# Side-chain replacements in a minibinder against a Hyphomicrobiales chemotaxis protein

Target sequence: MSDALVDLEQLLPLIPAAVERQRVGVQLDRLNTKLADFSSATVRYTAVSKVALLIGFNDENIADMRGAALDAGRCLKSAVDETTLEAAGRSYDDLKTAISAADKAARYHWRTVVTNEYKPIGVVGSLLQRFGDALDIGERMIALAERADRSTGLLILDLSNEIPSLVGIRADLDAEKASMTKNGEVDDFLTKLASGRATLSSVTPSVYSWLREHDALDQLAVSSR

Starting binder sequence: MRDFRLSRRDIRRLLSEDEENFEIFMNLTEEFYKAQIRYAAKKGNVEEYKFFLKKFKKWLSEV

The site on the target, a chemotaxis protein from Hyphomicrobiales, was broad and mostly helical. The first helix of the 63-residue binder lay by target Thr46, its long second helix crossed target Phe38, Tyr45 and Leu76, and its third met target Leu5, Leu8, Leu12 and Leu31.

All structures were computed, and each change in binding reflects a model's assessment of the interface, not a measurement. Every step began from the best design so far, called the template.

## 1. Positions 29 and 48

The binder received valine in place of Thr29, which rested on target Phe38, and methionine in place of Glu48, which touched target Leu31 and formed a salt bridge with target Arg30. In essence, the pair pushed predicted binding downward and was dropped.

Val29 still met target Phe38, while Met48 moved to target Leu28. Losing the charge pair may have mattered, as may the departure of binder Phe51 and Phe52 from target Leu31.

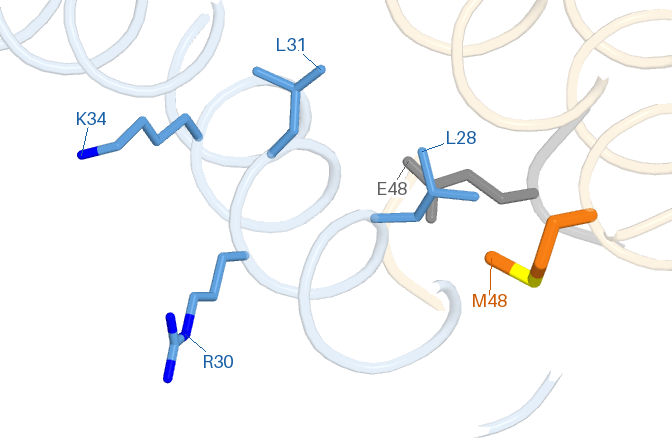
Methionine (orange) in place of Glu48 (gray), with target Leu28, Arg30 and Leu31 (blue). In every panel, a dashed line is a polar contact in that particular model; the text goes by what most predictions agree on, which may be fewer bonds.

## 2. Positions 14 and 47

Tyrosine was put in place of Leu14, which grazed target Thr46 and Lys50, and isoleucine in place of Glu47, which had no stable partner. When these were introduced into the template, predicted binding improved, and both were carried forward.

Tyr14 lay against target Lys50 and Leu157 and hydrogen-bonded to target Asn161, while Ile47 met target Val24 and Leu28. Each added nonpolar contact, so either could have contributed.

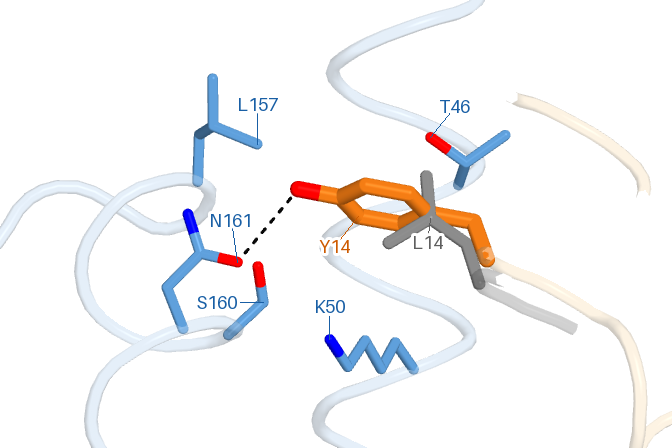
Tyrosine in place of Leu14, with target Lys50, Leu157 and Asn161.

## 3. Position 6

This step put isoleucine in place of Leu6, a loop residue resting on target Val43 and Thr46. With the replacement present, predicted binding fell, and leucine was retained.

Ile6 only brushed target Ser39, although binder Phe4 gained contact with target Ala36. Isoleucine branches nearer the backbone, which probably kept it from reaching the same patch.

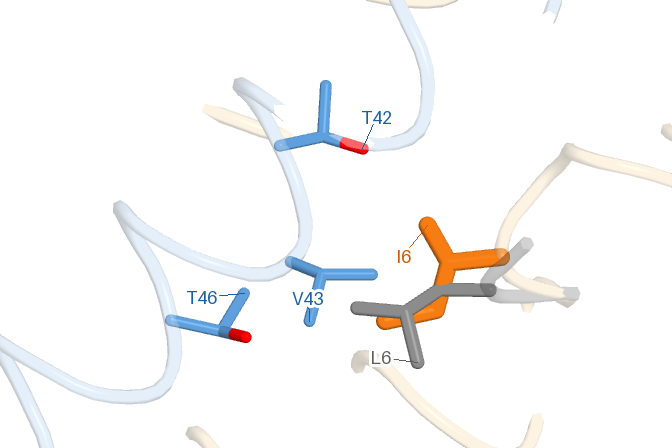
Isoleucine in place of Leu6, with target Thr42, Val43 and Thr46.

## 4. Positions 52 and 60

The third helix received isoleucine in place of both Phe52 and Leu60, which touched target Leu31 and Met1, respectively. The variant was predicted to bind far less avidly than the template and was set aside.

Ile52 still reached target Leu31, but Ile60 merely skimmed target Leu5, and binder Tyr33 and Phe51 left target Leu35. The β-branched side chains may have disturbed how the helix sat.

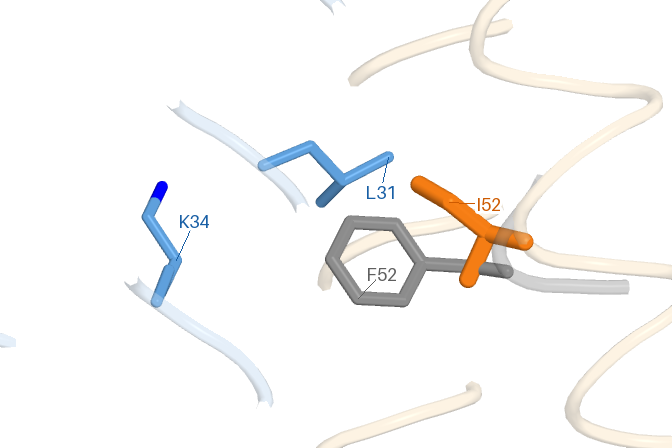
Isoleucine in place of Phe52, with target Leu31 and Lys34.

## 5. Position 18

Methionine was tried in place of Asp18, a loop residue in marginal contact with target Leu53. Computationally, this binder bound comparably to the template, which was left unchanged.

Met18 made the same glancing contact, while small gains and losses appeared elsewhere. The position seemed too peripheral for a hydrophobic side chain to find useful burial.

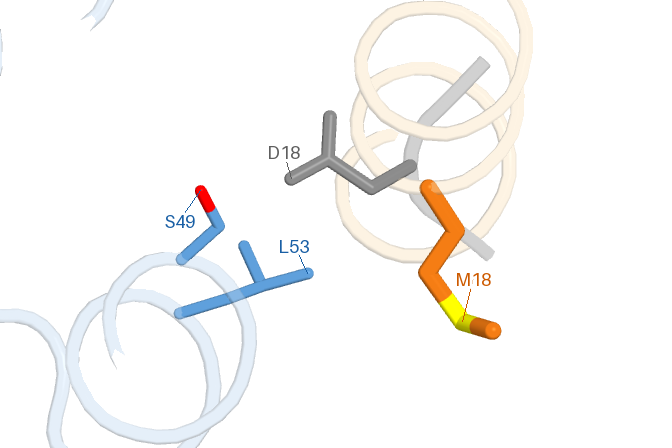
Methionine in place of Asp18, with target Ser49 and Leu53.

## 6. Positions 36, 38 and 47

The replacements were tryptophan in place of Gln36, serine in place of Arg38 and glycine in place of Ile47. On the target, the glutamine had hydrogen-bonded to Lys34, the arginine had bonded to the backbone of Leu76, Lys77 and Ala79, and the isoleucine had touched Val24 and Leu28. The binder bearing all three was predicted to engage far less tightly than the template and was discarded.

Trp36 lay on target Asn32 and Leu35, Ser38 grazed target Leu8 and Leu11, and Gly47 had no lasting contact. Lost hydrogen bonds, lost packing and glycine's tendency to loosen helices were all plausible causes.

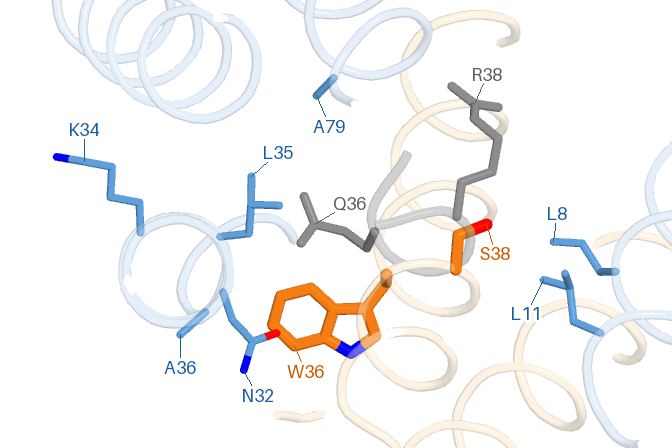
Serine in place of Arg38 and tryptophan in place of Gln36, with target Leu8, Lys34, Leu35 and Ala79.

## 7. Positions 3, 17 and 31

This step combined phenylalanine in place of Asp3, glycine in place of Glu17 and glutamine in place of Glu31. The first two positions had only skimmed target Ala36 and Leu53, respectively, while the third lay on target Leu76 and Lys77. Overall, the set pushed predicted binding upward and entered the template.

Phe3 found no stable partner, and Gly17 and Gln31 kept their predecessors' contacts. Binder Tyr14 gained contact with target Ala47 and a hydrogen bond to target Ser160. Removing negative charge or freeing a loop may have helped, but the contacts singled out no replacement.

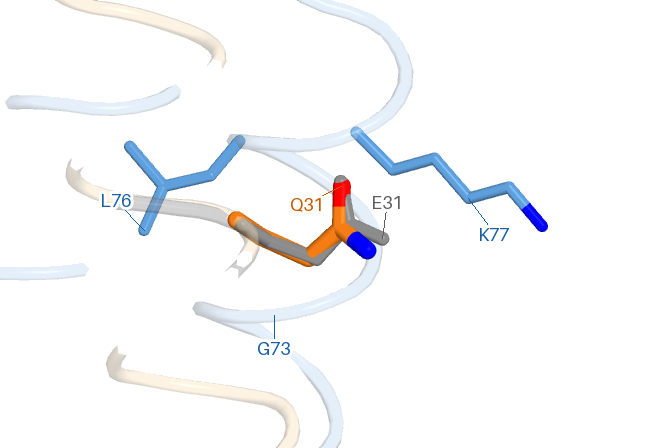
Glutamine in place of Glu31, with target Gly73, Leu76 and Lys77.

## 8. Positions 29, 30 and 38

The second helix received asparagine in place of Thr29, aspartate in place of Glu30 and valine in place of Arg38. Thr29 had touched target Phe38, Glu30 had no regular partner, and Arg38 had hydrogen-bonded to the target backbone. When these were introduced, predicted binding held steady, and the template stayed as it was.

Asn29 brushed target Phe38 and Thr42, while Asp30 and Val38 made no persistent contact. The arginine's hydrogen bonds thus appeared dispensable, at least in this combination.

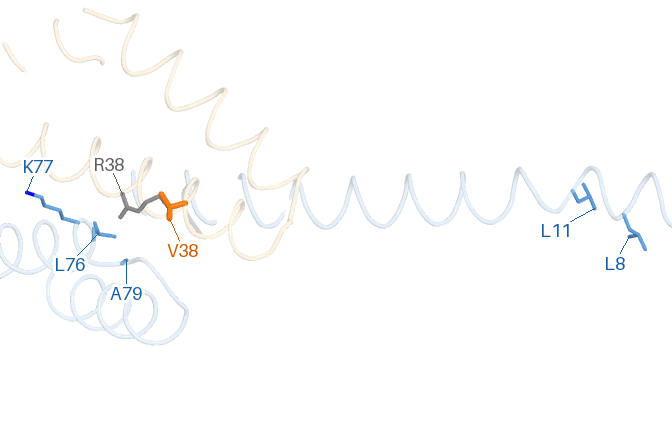
Valine in place of Arg38, with target Leu76, Lys77 and Ala79.

## 9. Positions 36, 44 and 53

Aspartate was put in place of Gln36, phenylalanine in place of Gly44 and isoleucine in place of binder Leu53. On the target, the glutamine had bonded to Lys34, the glycine had grazed Ile15 and Pro16, and the leucine had skimmed Leu5, Leu8 and Glu9. With these present, predicted binding fell steeply, and none was kept.

The binder could not be placed reliably, so contacts offered no explanation. Aspartate is shorter than glutamine and less suited to helices, and the loop may have needed glycine's flexibility.

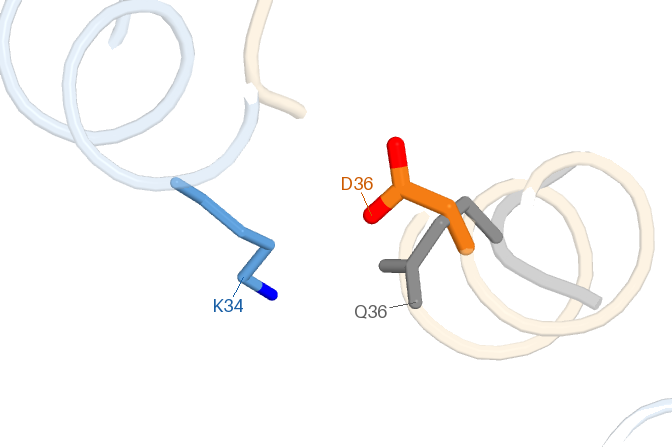
Aspartate in place of Gln36, with target Lys34, shown with the variant laid onto the template's pose.

## 10. Positions 36, 48 and 49

The binder received tryptophan in place of Gln36, phenylalanine in place of Glu48 and methionine in place of Tyr49. On the target, the glutamine had bonded to Lys34, and the glutamate had paired with Arg30 and touched Leu31. The tyrosine had rested on target Leu12 and Ile15 and hydrogen-bonded to the backbone of target Leu8 and Leu12. The variant was expected to bind much less avidly than the template and was dropped.

Trp36 met target Lys34 and Leu85, Phe48 met target Leu31, and Met49 met target Leu11 and Leu12. This packing apparently could not compensate for the lost polar bonds.

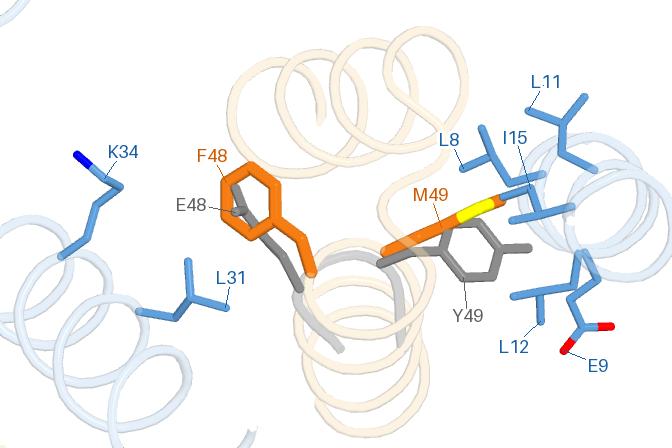
Methionine in place of Tyr49 and phenylalanine in place of Glu48, with target Leu8, Leu12, Ile15 and Leu31.

## 11. Position 14

Leucine was restored in place of Tyr14, which touched target Thr46, Ala47, Lys50 and Leu157 and hydrogen-bonded to target Ser160. Computationally, this binder compared unfavorably with the template, so tyrosine remained.

Leu14 reached only target Thr46 and Lys50. This reversal isolated the tyrosine's contribution, which probably came from its longer reach and its hydroxyl group.

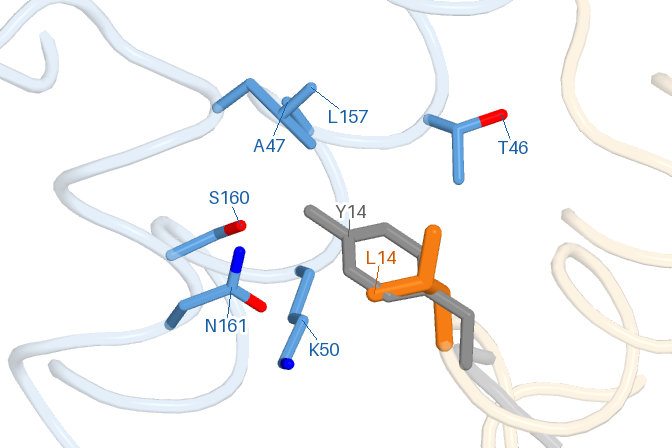
Leucine in place of Tyr14, with target Thr46, Lys50, Leu157 and Ser160.

## 12. Positions 32 and 36

Isoleucine went in place of Phe32, which lay against target Phe38, and leucine in place of Gln36, the partner of target Lys34. The binder bearing both engaged far less tightly than the template in the model and was set aside.

The binder shifted on the site. Ile32 touched target Leu35, Phe38 and Leu76, and Leu36 touched target Leu35, but binder Tyr14 lost its bond to target Ser160. The original ring, the amide or both may have held the helix in register.

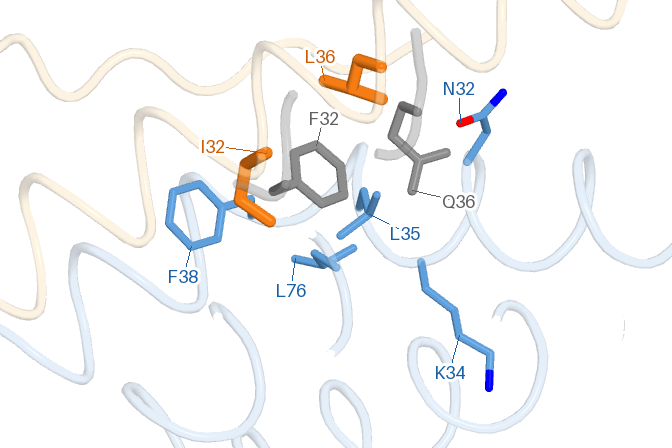
Isoleucine in place of Phe32 and leucine in place of Gln36, with target Lys34, Leu35, Phe38 and Leu76.

## 13. Positions 32, 47 and 52

This step put lysine in place of Phe32, valine in place of Ile47 and leucine in place of Phe52. Phe32 had met target Phe38, Ile47 target Val24 and Gln27, and Phe52 target Leu31. Taken together, they pushed predicted binding sharply downward and were discarded.

Lys32 lay on target Leu35 and Phe38, while Val47 and Leu52 lost consistent contact. A charge on a nonpolar patch was probably costly, and the smaller side chains may have left gaps.

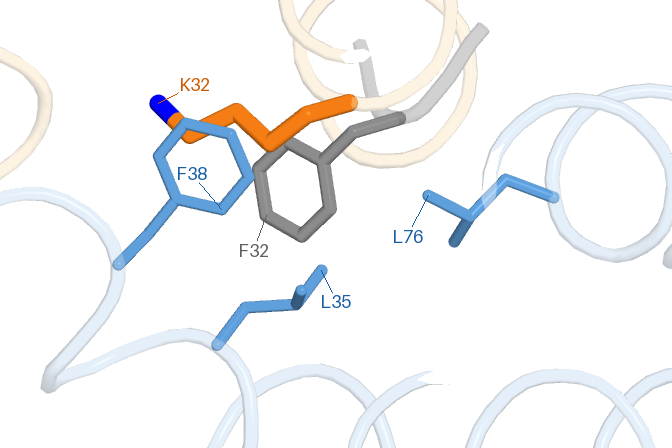
Lysine in place of Phe32, with target Leu35, Phe38 and Leu76.

## 14. Position 25

Isoleucine was tried in place of Phe25, which rested on target Thr42 and Thr46. When it was introduced, predicted binding improved, and the variant became the template.

Ile25 met target Thr42 and Tyr45, and binder Tyr14 moved its hydrogen bond from target Ser160 to Asn161. The more compact side chain may have let the helices settle together more comfortably.

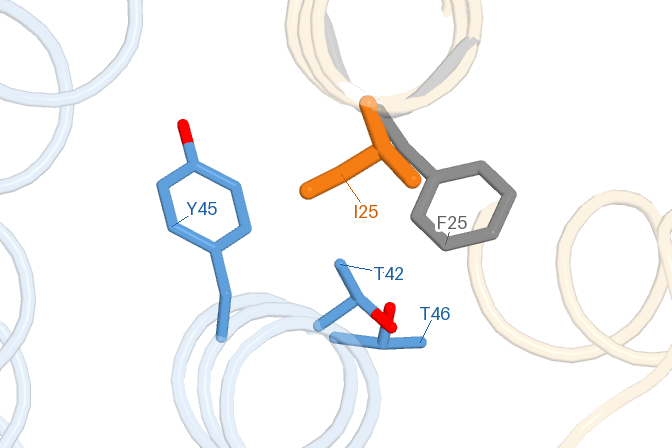
Isoleucine in place of Phe25, with target Thr42, Tyr45 and Thr46.

## 15. Position 17

Isoleucine was put in place of Gly17, a loop residue that scarcely reached target Leu53. With this replacement, predicted binding fell, and glycine was retained.

Ile17 did settle against target Leu53, but binder Tyr14 lost its packing with target Asn161. A bulky, branched residue may have constrained the loop at a cost that exceeded the local gain.

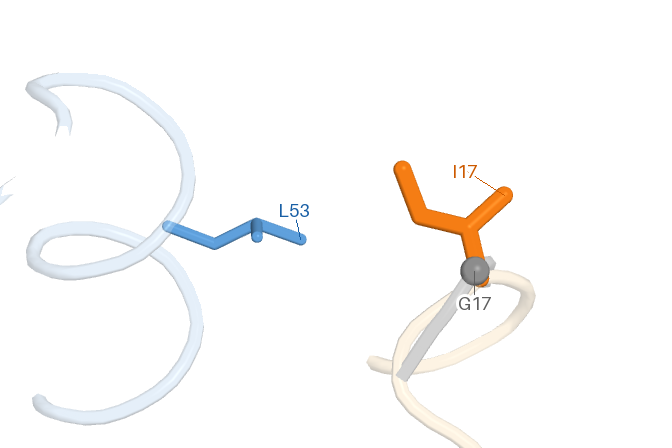
Isoleucine in place of Gly17, with target Leu53.

## 16. Positions 3 and 45

The loops received tyrosine in place of Phe3, which grazed target Ala36 and Ser39, and histidine in place of Asn45, which brushed target Ile15 and Gln27. The variant was predicted to bind about as well as the template and was not adopted.

Tyr3 rested on target Ala36, while His45 had no stable partner. Both positions seemed peripheral.

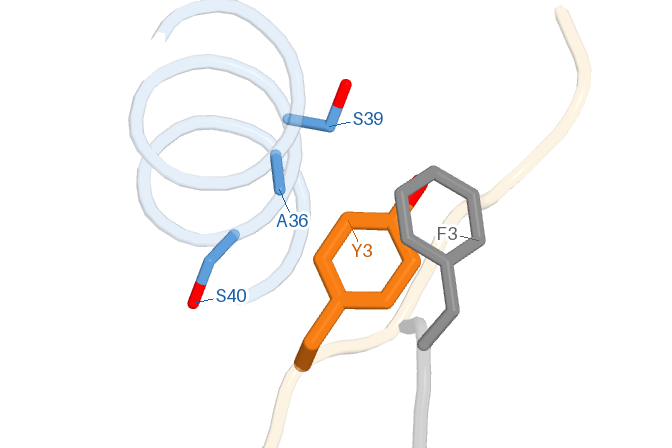
Tyrosine in place of Phe3, with target Ala36, Ser39 and Ser40.

## The resulting design

The best design was the template from step 14, predicted to bind far better than the start, with a confidently modelled interface. It carried the new residues Phe3, Tyr14, Gly17, Ile25, Gln31 and Ile47.

Final binder sequence: MRFFRLSRRDIRRYLSGDEENFEIIMNLTEQFYKAQIRYAAKKGNVIEYKFFLKKFKKWLSEV

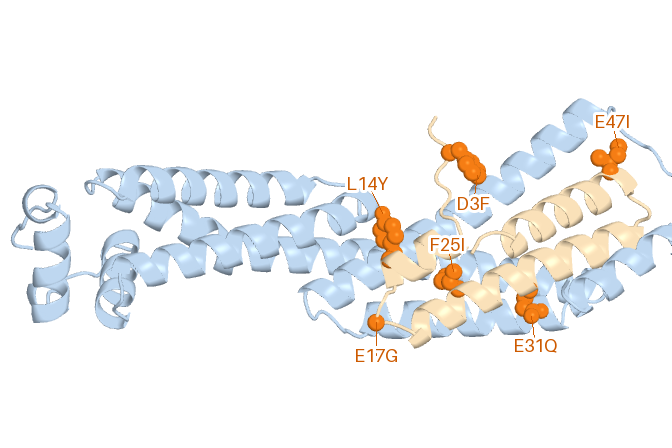
The final complex, with the target pale blue, the binder pale orange and the side chains that differ from the start as orange spheres.

The clearest preferences came from single replacements. The predictions favored tyrosine at binder position 14, reaching target Leu157 and bonding to target Ser160 or Asn161, and a compact isoleucine at 25, against target Thr42 and Tyr45. In the binder's loops, they favored leucine at 6 and glycine at 17 over isoleucine.

Combined replacements gave less certain support for keeping the binder's Phe32 on target Phe38, Phe52 on target Leu31, Ile47 by target Val24, and the polar groups of binder Gln36, Glu48 and Tyr49. Every variant lacking Gln36, Phe32 or Phe52 fared far worse, although none was replaced alone, whereas binder positions 3, 18, 30, 38 and 45 appeared tolerant. On balance, the predictions favored preserving these aromatic contacts and the hydrogen bond to target Lys34, and disfavored trading them for smaller side chains, charge on a nonpolar patch or hydrophobic bulk alone.